Scientist: The site on the large ribosomal subunit protein uL13 mixes loop and helix, with oily side chains among charged ones. How does a nanobody cover such a surface without stripping water from polar groups that get no partner in return?

The target sequence is: MTKTTQAPEIKNYVIDASGRTLGRVASEAASVLLGKKSTSFVKYRLLPVRVTIENAQKLWLSERRIKGKDYTHYTGYPGGLRTTSMSDLIEKKGISEVIRRAVDGMLPRNKLRNERMKRLTITD

The starting nanobody is: EVQLVESGGGVVQPGGSLRLSCAASGFTFKVHAMSWVRQAPGKGPEWVSSINLNGAYIMYADSVKGRFTISRDNSKNTLYLQMNSLRPEDTALYYCAKDLYKDEPFDRSSQGTLVTVSS

Predicted structure:
Amino acid sequence: MTKTTQAPEIKNYVIDASGRTLGRVASEAASVLLGKKSTSFVKYRLLPVRVTIENAQKLWLSERRIKGKDYTHYTGYPGGLRTTSMSDLIEKKGISEVIRRAVDGMLPRNKLRNERMKRLTITD
Amino acid sequence: EVQLVESGGGVVQPGGSLRLSCAASGFTFKVHAMSWVRQAPGKGPEWVSSINLNGAYIMYADSVKGRFTISRDNSKNTLYLQMNSLRPEDTALYYCAKDLYKDEPFDRSSQGTLVTVSS
């Protein structure tokens, strides 16, 4: 019996956002990117997966969940703390960016975070 | 402060039509999903219809499909419910709701508009 040791094929998981809440869609995407069935070792290993979230325009948003989160960042000048509301973000960058930030917030803060986010595709 | 004001209710005969309106203020209407909920006398709230922020996703309760049409005008901060082929069982106090998903508890914050369908 011959054993093949090559890296497994990259699997693309499709998540339909239609009529689903932001939290449920983002949580599912984050779980897939981290290997939901894996142990804690998955947190520092880049898995052979990709996630595509489709129908982003059909997402169901809820202000009650959104009110618990502001998008905070510092500008490049002194005294430049700025907070962007969910509604402002949707107006400026669209609903896809809201989803992207929600997934990003559910990923571990390690060196793999940027590469995992590159494995995420969001289409309308 | 979030304010939702329903209007357009009244008394109508079976088979008639009514158009309900919900005027919204105190929040950015165009980025929130909206729903209609009704409550018949002596009964609990019943979800009727939902529409997402841009109108790209619409749901109806089975009891109203084909007879009711939900819509919104984001430039006027207004939600609508066109009710056709009305039946006595549609008699209820109708409320609009912000952000309500059909499985979520309804938390009334408005007076609603009364629809009475009788011969």

Colleague: We can compare mutants, numbering each chain sequentially rather than by an antibody scheme. All structures and outcomes here are computed predictions, untested by experiment. The parent sequence is the best design so far, and at the outset it has no reliable placement on the target.

Scientist: Then Ala33, in the binder's first binding loop, CDR1, has no contacts to go by. Does Ala33 to Tyr weaken or strengthen the grip?

Colleague: It weakens the predicted grip. The mutant has no reliable placement either, so contacts cannot explain why.

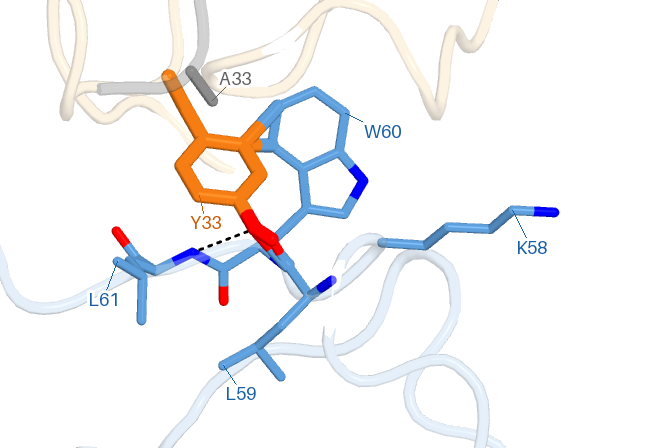
Binder Ala33 to Tyr is shown with target Lys58 through Leu61, with the old side chain gray, the new one orange and target residues blue. Here and below, any dashes link polar atoms that lie close in one sampled model; the text follows the consensus of the predictions, so the two can differ.

Scientist: Binder Tyr57 in CDR2 and Pro105 in CDR3 also lack defined partners. Is binding preserved, improved or reduced following Tyr57 to Asn with Pro105 to Tyr?

Colleague: Reduced, in the prediction. The complex remains uncertain, and neither edit can be singled out.

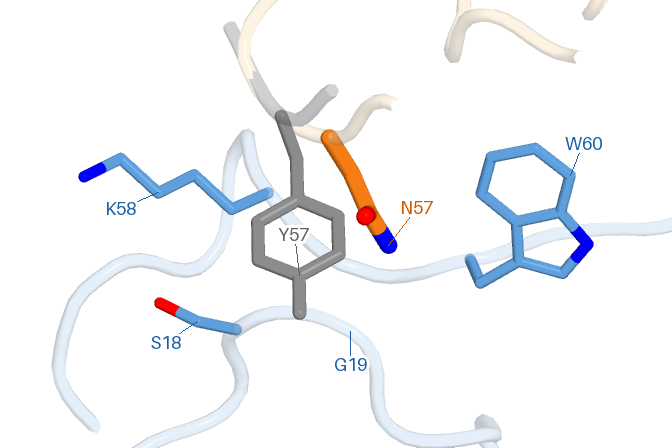
Binder Tyr57 to Asn is shown with target Ser18, Gly19, Lys58 and Trp60.

Scientist: If we make Leu53 to Ile in CDR2 and Met59 to Phe just beyond it, again without known contacts, do we lose affinity?

Colleague: Yes, predicted affinity falls, with no dependable structure to suggest a cause. The starting design remains the parent sequence.

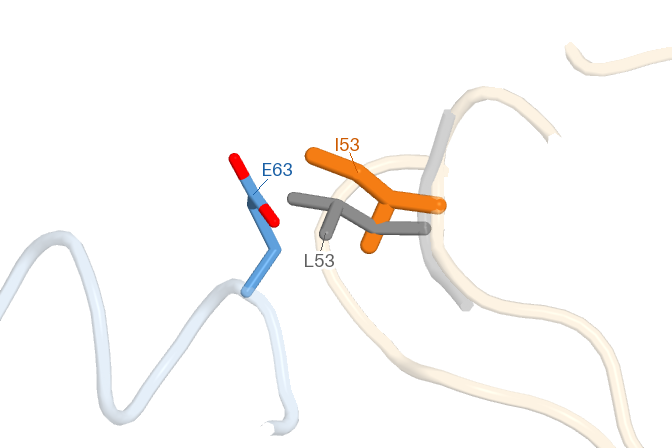
Binder Leu53 to Ile is shown with target Glu63, the old binder laid onto the new pose.

Scientist: Back in the still unplaced CDR1, would the His32 to Ser mutant be preferred over the parent sequence?

Colleague: Yes, it is predicted to bind better, and the edit is carried forward. The binder now takes a definite position, with Ser32 against Glu63 on a target helix. Perhaps the smaller side chain lets the loop settle where a histidine ring would crowd it.

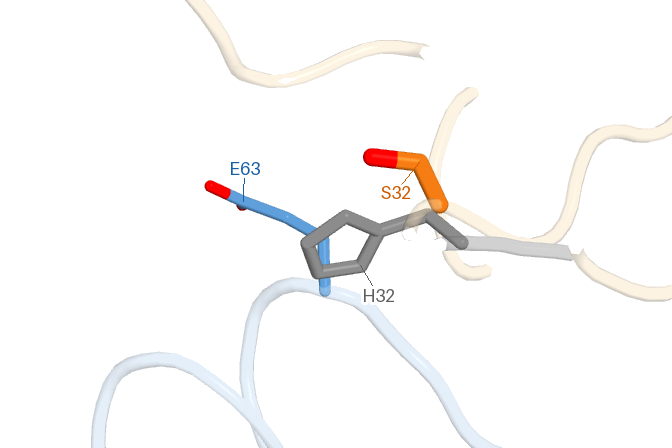
Binder His32 to Ser is shown with target Glu63.

Scientist: In that arrangement, binder Leu53 rests on target Ile95. Suppose I say Leu53 to Phe would impair recognition. True?

Colleague: Not true; recognition is predicted to improve, and Phe53 joins the parent sequence. The ring keeps target Ile95 and also reaches Leu61 and Ile90. It probably covers this hydrophobic patch between loop and helix more fully than leucine can.

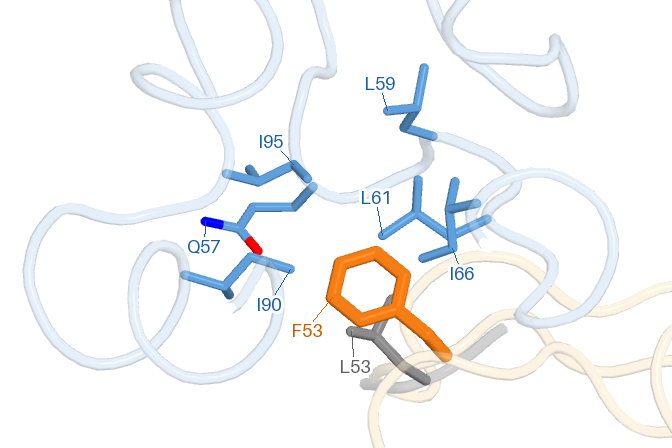
Binder Leu53 to Phe is shown with target residues including Leu61, Ile66, Ile90 and Ile95.

Scientist: Binder Tyr57 now lies across target loop residues Ser18, Gly19, Lys58 and Trp60. Would Tyr57 to Thr make a stronger or a weaker candidate?

Colleague: A far weaker one, by prediction, and the binder no longer docks convincingly. A short, branched threonine probably cannot span the two target loops as the broad aromatic ring does.

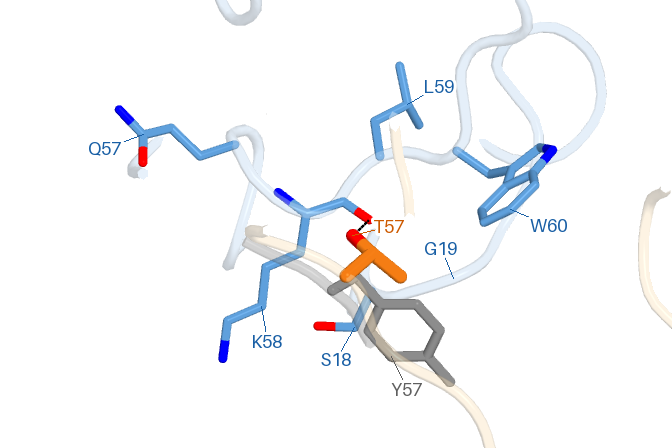
Binder Tyr57 to Thr is shown with target Ser18, Gly19 and Gln57 through Trp60.

Scientist: Binder Ser32 now only grazes target Leu61 and Glu63. Asn52, in CDR2, hydrogen bonds to the backbone of target Gln57 and Leu59 and leans on Trp60. Do Ser32 to Arg and Asn52 to Met together weaken or strengthen the grip?

Colleague: They greatly weaken the modelled grip, and the placement becomes uncertain. Arginine may crowd CDR1, and methionine cannot replace the amide's hydrogen bonds, but this pair does not separate those effects.

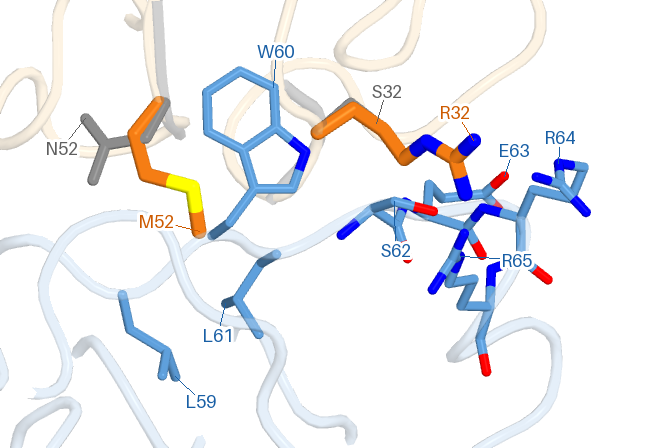
Binder Ser32 to Arg and Asn52 to Met are shown with target Leu59 through Arg65, the mutant laid onto the earlier design's pose.

Scientist: Take Asn52 to Met alone, changing that same partner of the target backbone. Is binding preserved, improved or reduced?

Colleague: Predicted binding is sharply reduced, again without a trustworthy complex, so this edit is damaging by itself. Exposed backbone needs hydrogen bond partners once water is displaced, and methionine likely leaves that need unmet.

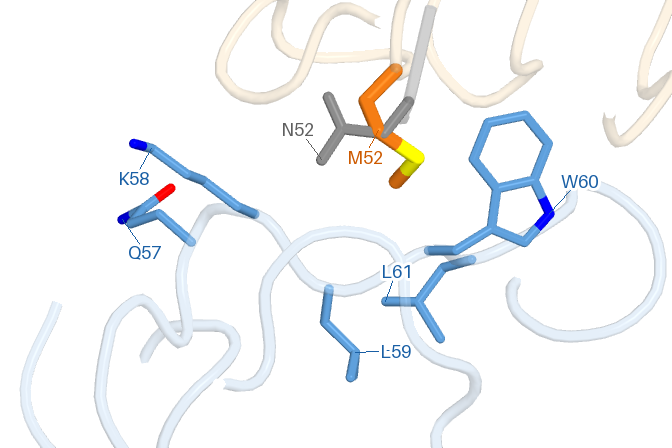
Binder Asn52 to Met is shown with target Gln57 through Leu61.

Scientist: Binder Ser50, at the base of CDR2, sits against target Trp60. If we make Ser50 to Arg, do we lose affinity?

Colleague: Yes, computed affinity falls steeply, and no clear docking remains. There is probably too little room beside the tryptophan for a long, charged side chain.

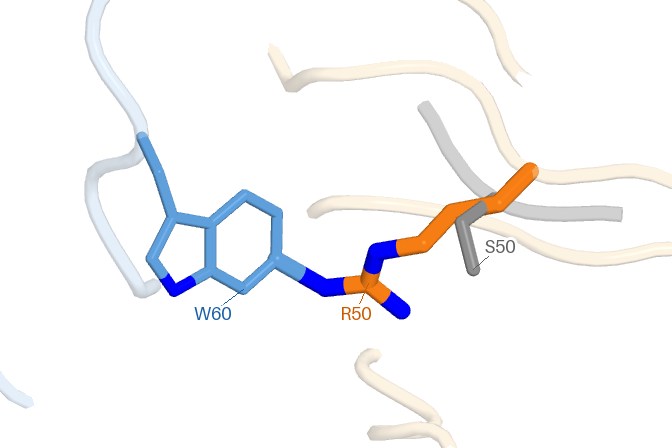
Binder Ser50 to Arg is shown with target Trp60.

Scientist: Binder Asn52 holds the target backbone, Tyr57 spans the two target loops, and both touch target Trp60. Would Asn52 to Tyr with Tyr57 to Gln be preferred?

Colleague: No, the parent sequence is predicted to bind far better, and the mutant cannot be placed reliably. The edits are not separated, but the result suggests that an amide and a ring cannot simply trade places here.

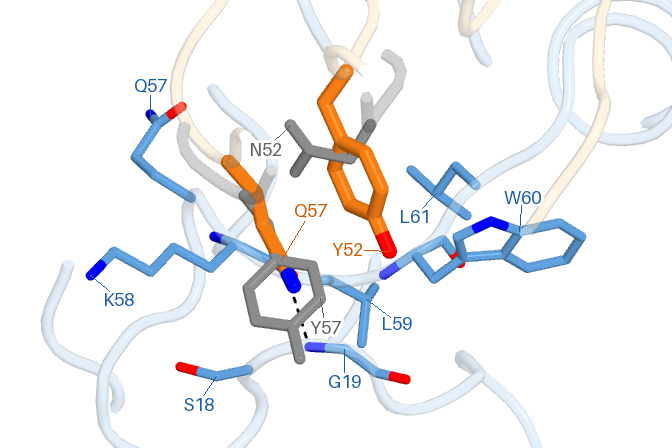
Binder Asn52 to Tyr and Tyr57 to Gln are shown with target Ser18, Gly19 and Gln57 through Leu61.

Scientist: Binder Ala56, in CDR2, touches target Gln57 and Lys58, while binder Met59 touches target Trp60. Ala56 to Ser with Met59 to Tyr would impair recognition. True?

Colleague: True, as modelled. Ser56 gains a hydrogen bond to the backbone of target Gln57, but Tyr59 finds no lasting contact. Losing the flexible methionine against the tryptophan may outweigh the new bond, though either edit could be responsible.

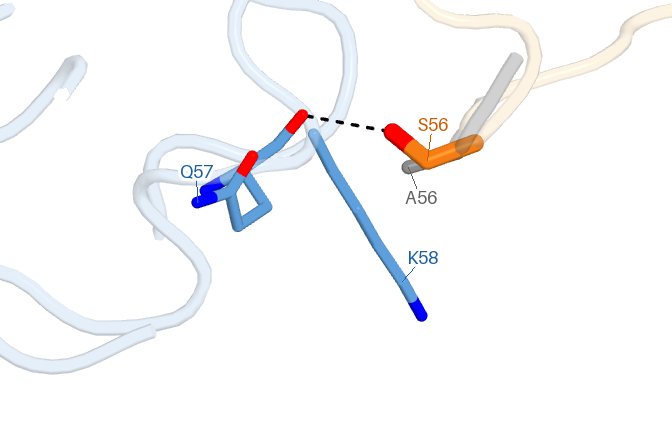
Binder Ala56 to Ser is shown with target Gln57 and Lys58.

Scientist: In CDR3, Tyr101 hydrogen bonds to the backbone of target Gly19 and lies against Trp60. Would Tyr101 to Met make a stronger or a weaker candidate?

Colleague: Stronger, the prediction suggests, so Met101 is kept. It retains the contact with target Trp60 and gives up the hydrogen bond. A pliable side chain may fit the ring more comfortably, but the contacts alone do not explain the gain.

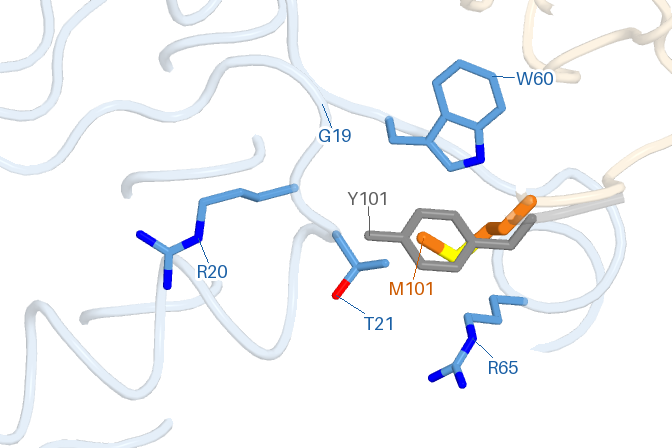
Binder Tyr101 to Met is shown with target Gly19, Arg20, Thr21, Trp60 and Arg65.

Scientist: In CDR1, Val31 meets target Glu63, Ile66 and Ser87. Binder Ala33 touches target Trp60 and shares a backbone-to-backbone hydrogen bond with Leu61. Do Val31 to Ile and Ala33 to Gly weaken or strengthen the grip?

Colleague: They strengthen the predicted grip, and both enter the parent sequence. Ile31 has the same partners, while Gly33 keeps the backbone bond but leaves Trp60. Elsewhere, binder Lys30 loses its salt bridge to target Glu91, and binder Tyr57 loses contact with Trp60. Isoleucine may fill its space better, or glycine may ease the backbone pairing, but neither can be credited alone.

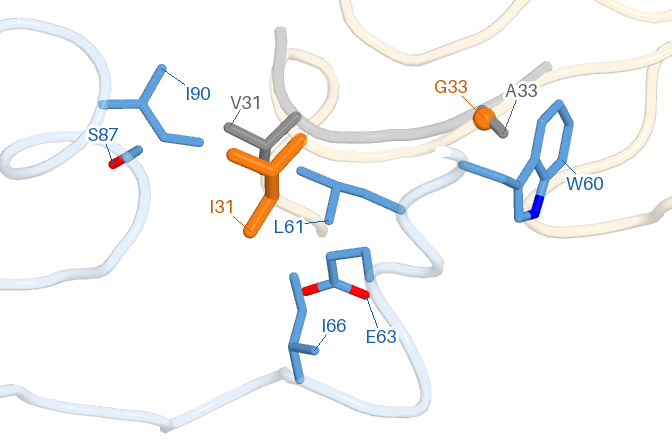
Binder Val31 to Ile and Ala33 to Gly are shown with target Trp60, Leu61, Glu63, Ile66, Ser87 and Ile90.

Scientist: Leu100, in CDR3, only brushes target Trp60. Would Leu100 to Val be preferred?

Colleague: No; neither is predicted to bind better, so leucine stays. Valine skims target Trp60 and Arg64, and such light contact probably makes the choice unimportant.

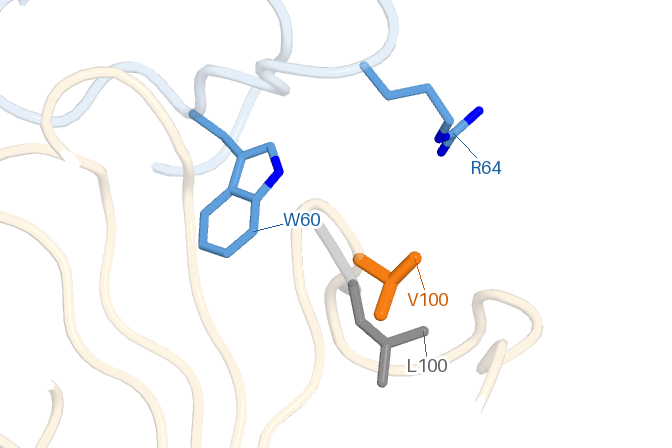
Binder Leu100 to Val is shown with target Trp60 and Arg64.

Scientist: Return to binder Ser50, against target Trp60. Ser50 to Thr would impair recognition. True?

Colleague: Not true; predicted recognition stays about steady, and serine is retained. Threonine still meets Trp60, and binder Met101 gains contact with target Gly19. The position seems to accept an extra methyl group, though not arginine's bulk or charge.

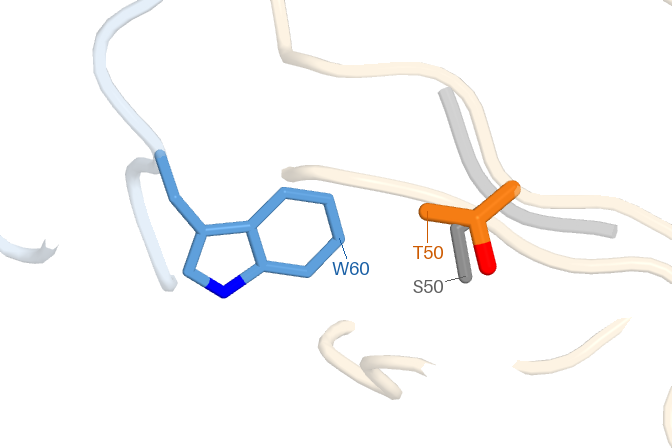
Binder Ser50 to Thr is shown with target Trp60.

Scientist: Lys30, in CDR1, now barely reaches target Ser87 and Glu91, while binder Phe53 covers target Leu61, Ile90 and Ile95. Would Lys30 to Tyr with Phe53 to Arg be stronger or weaker?

Colleague: Weaker, according to the prediction. Tyr30 rests on target Ser87, and Arg53 hydrogen bonds to target Gln57 instead of covering the oily patch. Binder Asn54 also loses its bond to the backbone of that glutamine. Uncovering the patch is a plausible cause, although Tyr30 may contribute.

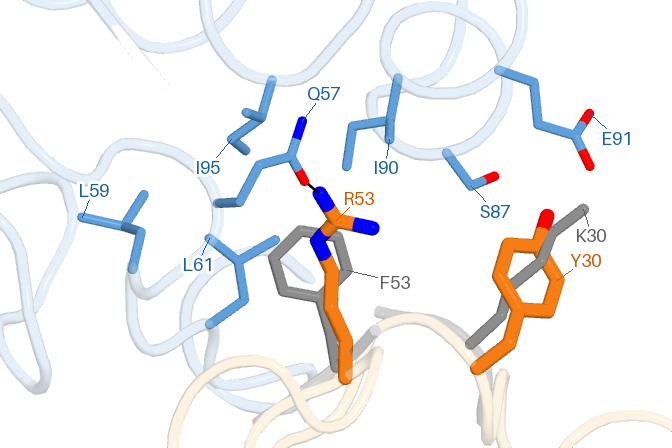
Binder Lys30 to Tyr and Phe53 to Arg are shown with target residues including Gln57, Leu61, Ser87, Ile90, Glu91 and Ile95.

Scientist: Asp99, in CDR3, lies against target Ser62 and Glu63 and hydrogen bonds to the backbone of Glu63 and Arg64, close to the glutamate's like charge. Is binding preserved, improved or reduced following Asp99 to Lys?

Colleague: Predicted binding is reduced. Lys99 makes no stable contact, and binder Lys98 stops packing against target Glu63, although binder Ile31 gains target Met86 and binder Leu100 settles on Trp60. The short carboxylate can accept hydrogen bonds from backbone amides, which probably matters more than relieving the repulsion.

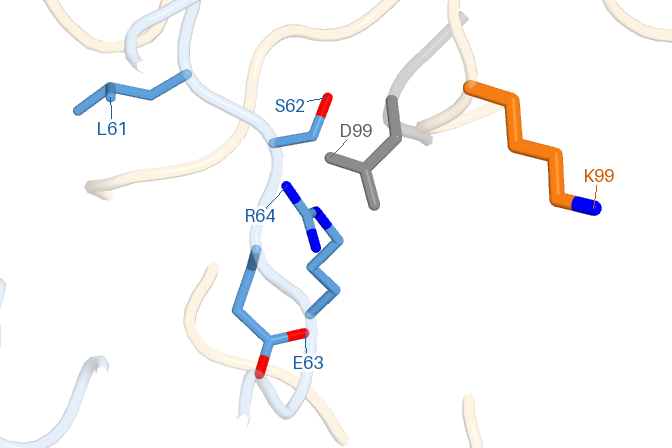
Binder Asp99 to Lys is shown with target Leu61 through Arg64.

Scientist: Which design is best overall?

Colleague: The one carrying Val31 to Ile, His32 to Ser, Ala33 to Gly, Leu53 to Phe and Tyr101 to Met. It is predicted to bind far better than the start, with a confidently modelled interface.

Its sequence is: EVQLVESGGGVVQPGGSLRLSCAASGFTFKISGMSWVRQAPGKGPEWVSSINFNGAYIMYADSVKGRFTISRDNSKNTLYLQMNSLRPEDTALYYCAKDLMKDEPFDRSSQGTLVTVSS

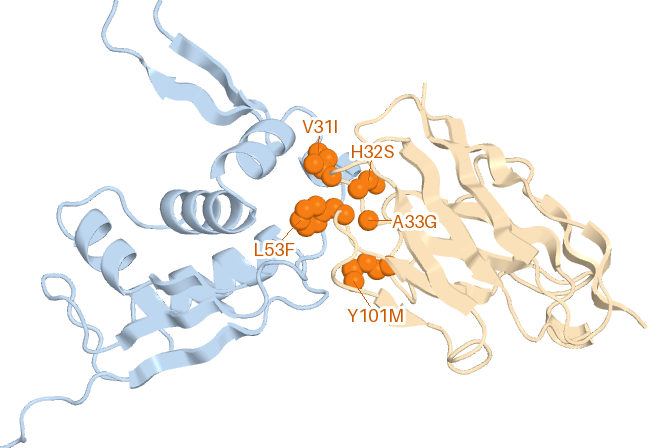
The whole final complex is shown with the target pale blue, the binder pale orange and side chains that differ from the start as orange spheres.

Scientist: What does this target want from a binder?

Colleague: The predictions favor partners for its exposed backbone. Binder Asn52 and Asn54 offer amides to target Gln57, Asn52 also reaches Leu59, binder Gly33 pairs with Leu61, and binder Asp99 holds Glu63 and Arg64. Binder Lys98 forms a salt bridge with that glutamate, which binder Phe27 and Ile31 also touch.

Around those bonds, they favor aromatic rings at binder position 53, over target Leu61, Ile90 and Ile95, and at binder position 57, across target Ser18, Gly19 and Lys58. Small residues suit binder positions 32, 33 and 50, and flexible Met101 suits target Trp60. They argue against large side chains at those small positions, shrinking binder Tyr57, replacing the amide of Asn52, or reversing the charge of Asp99 merely because a target glutamate is near.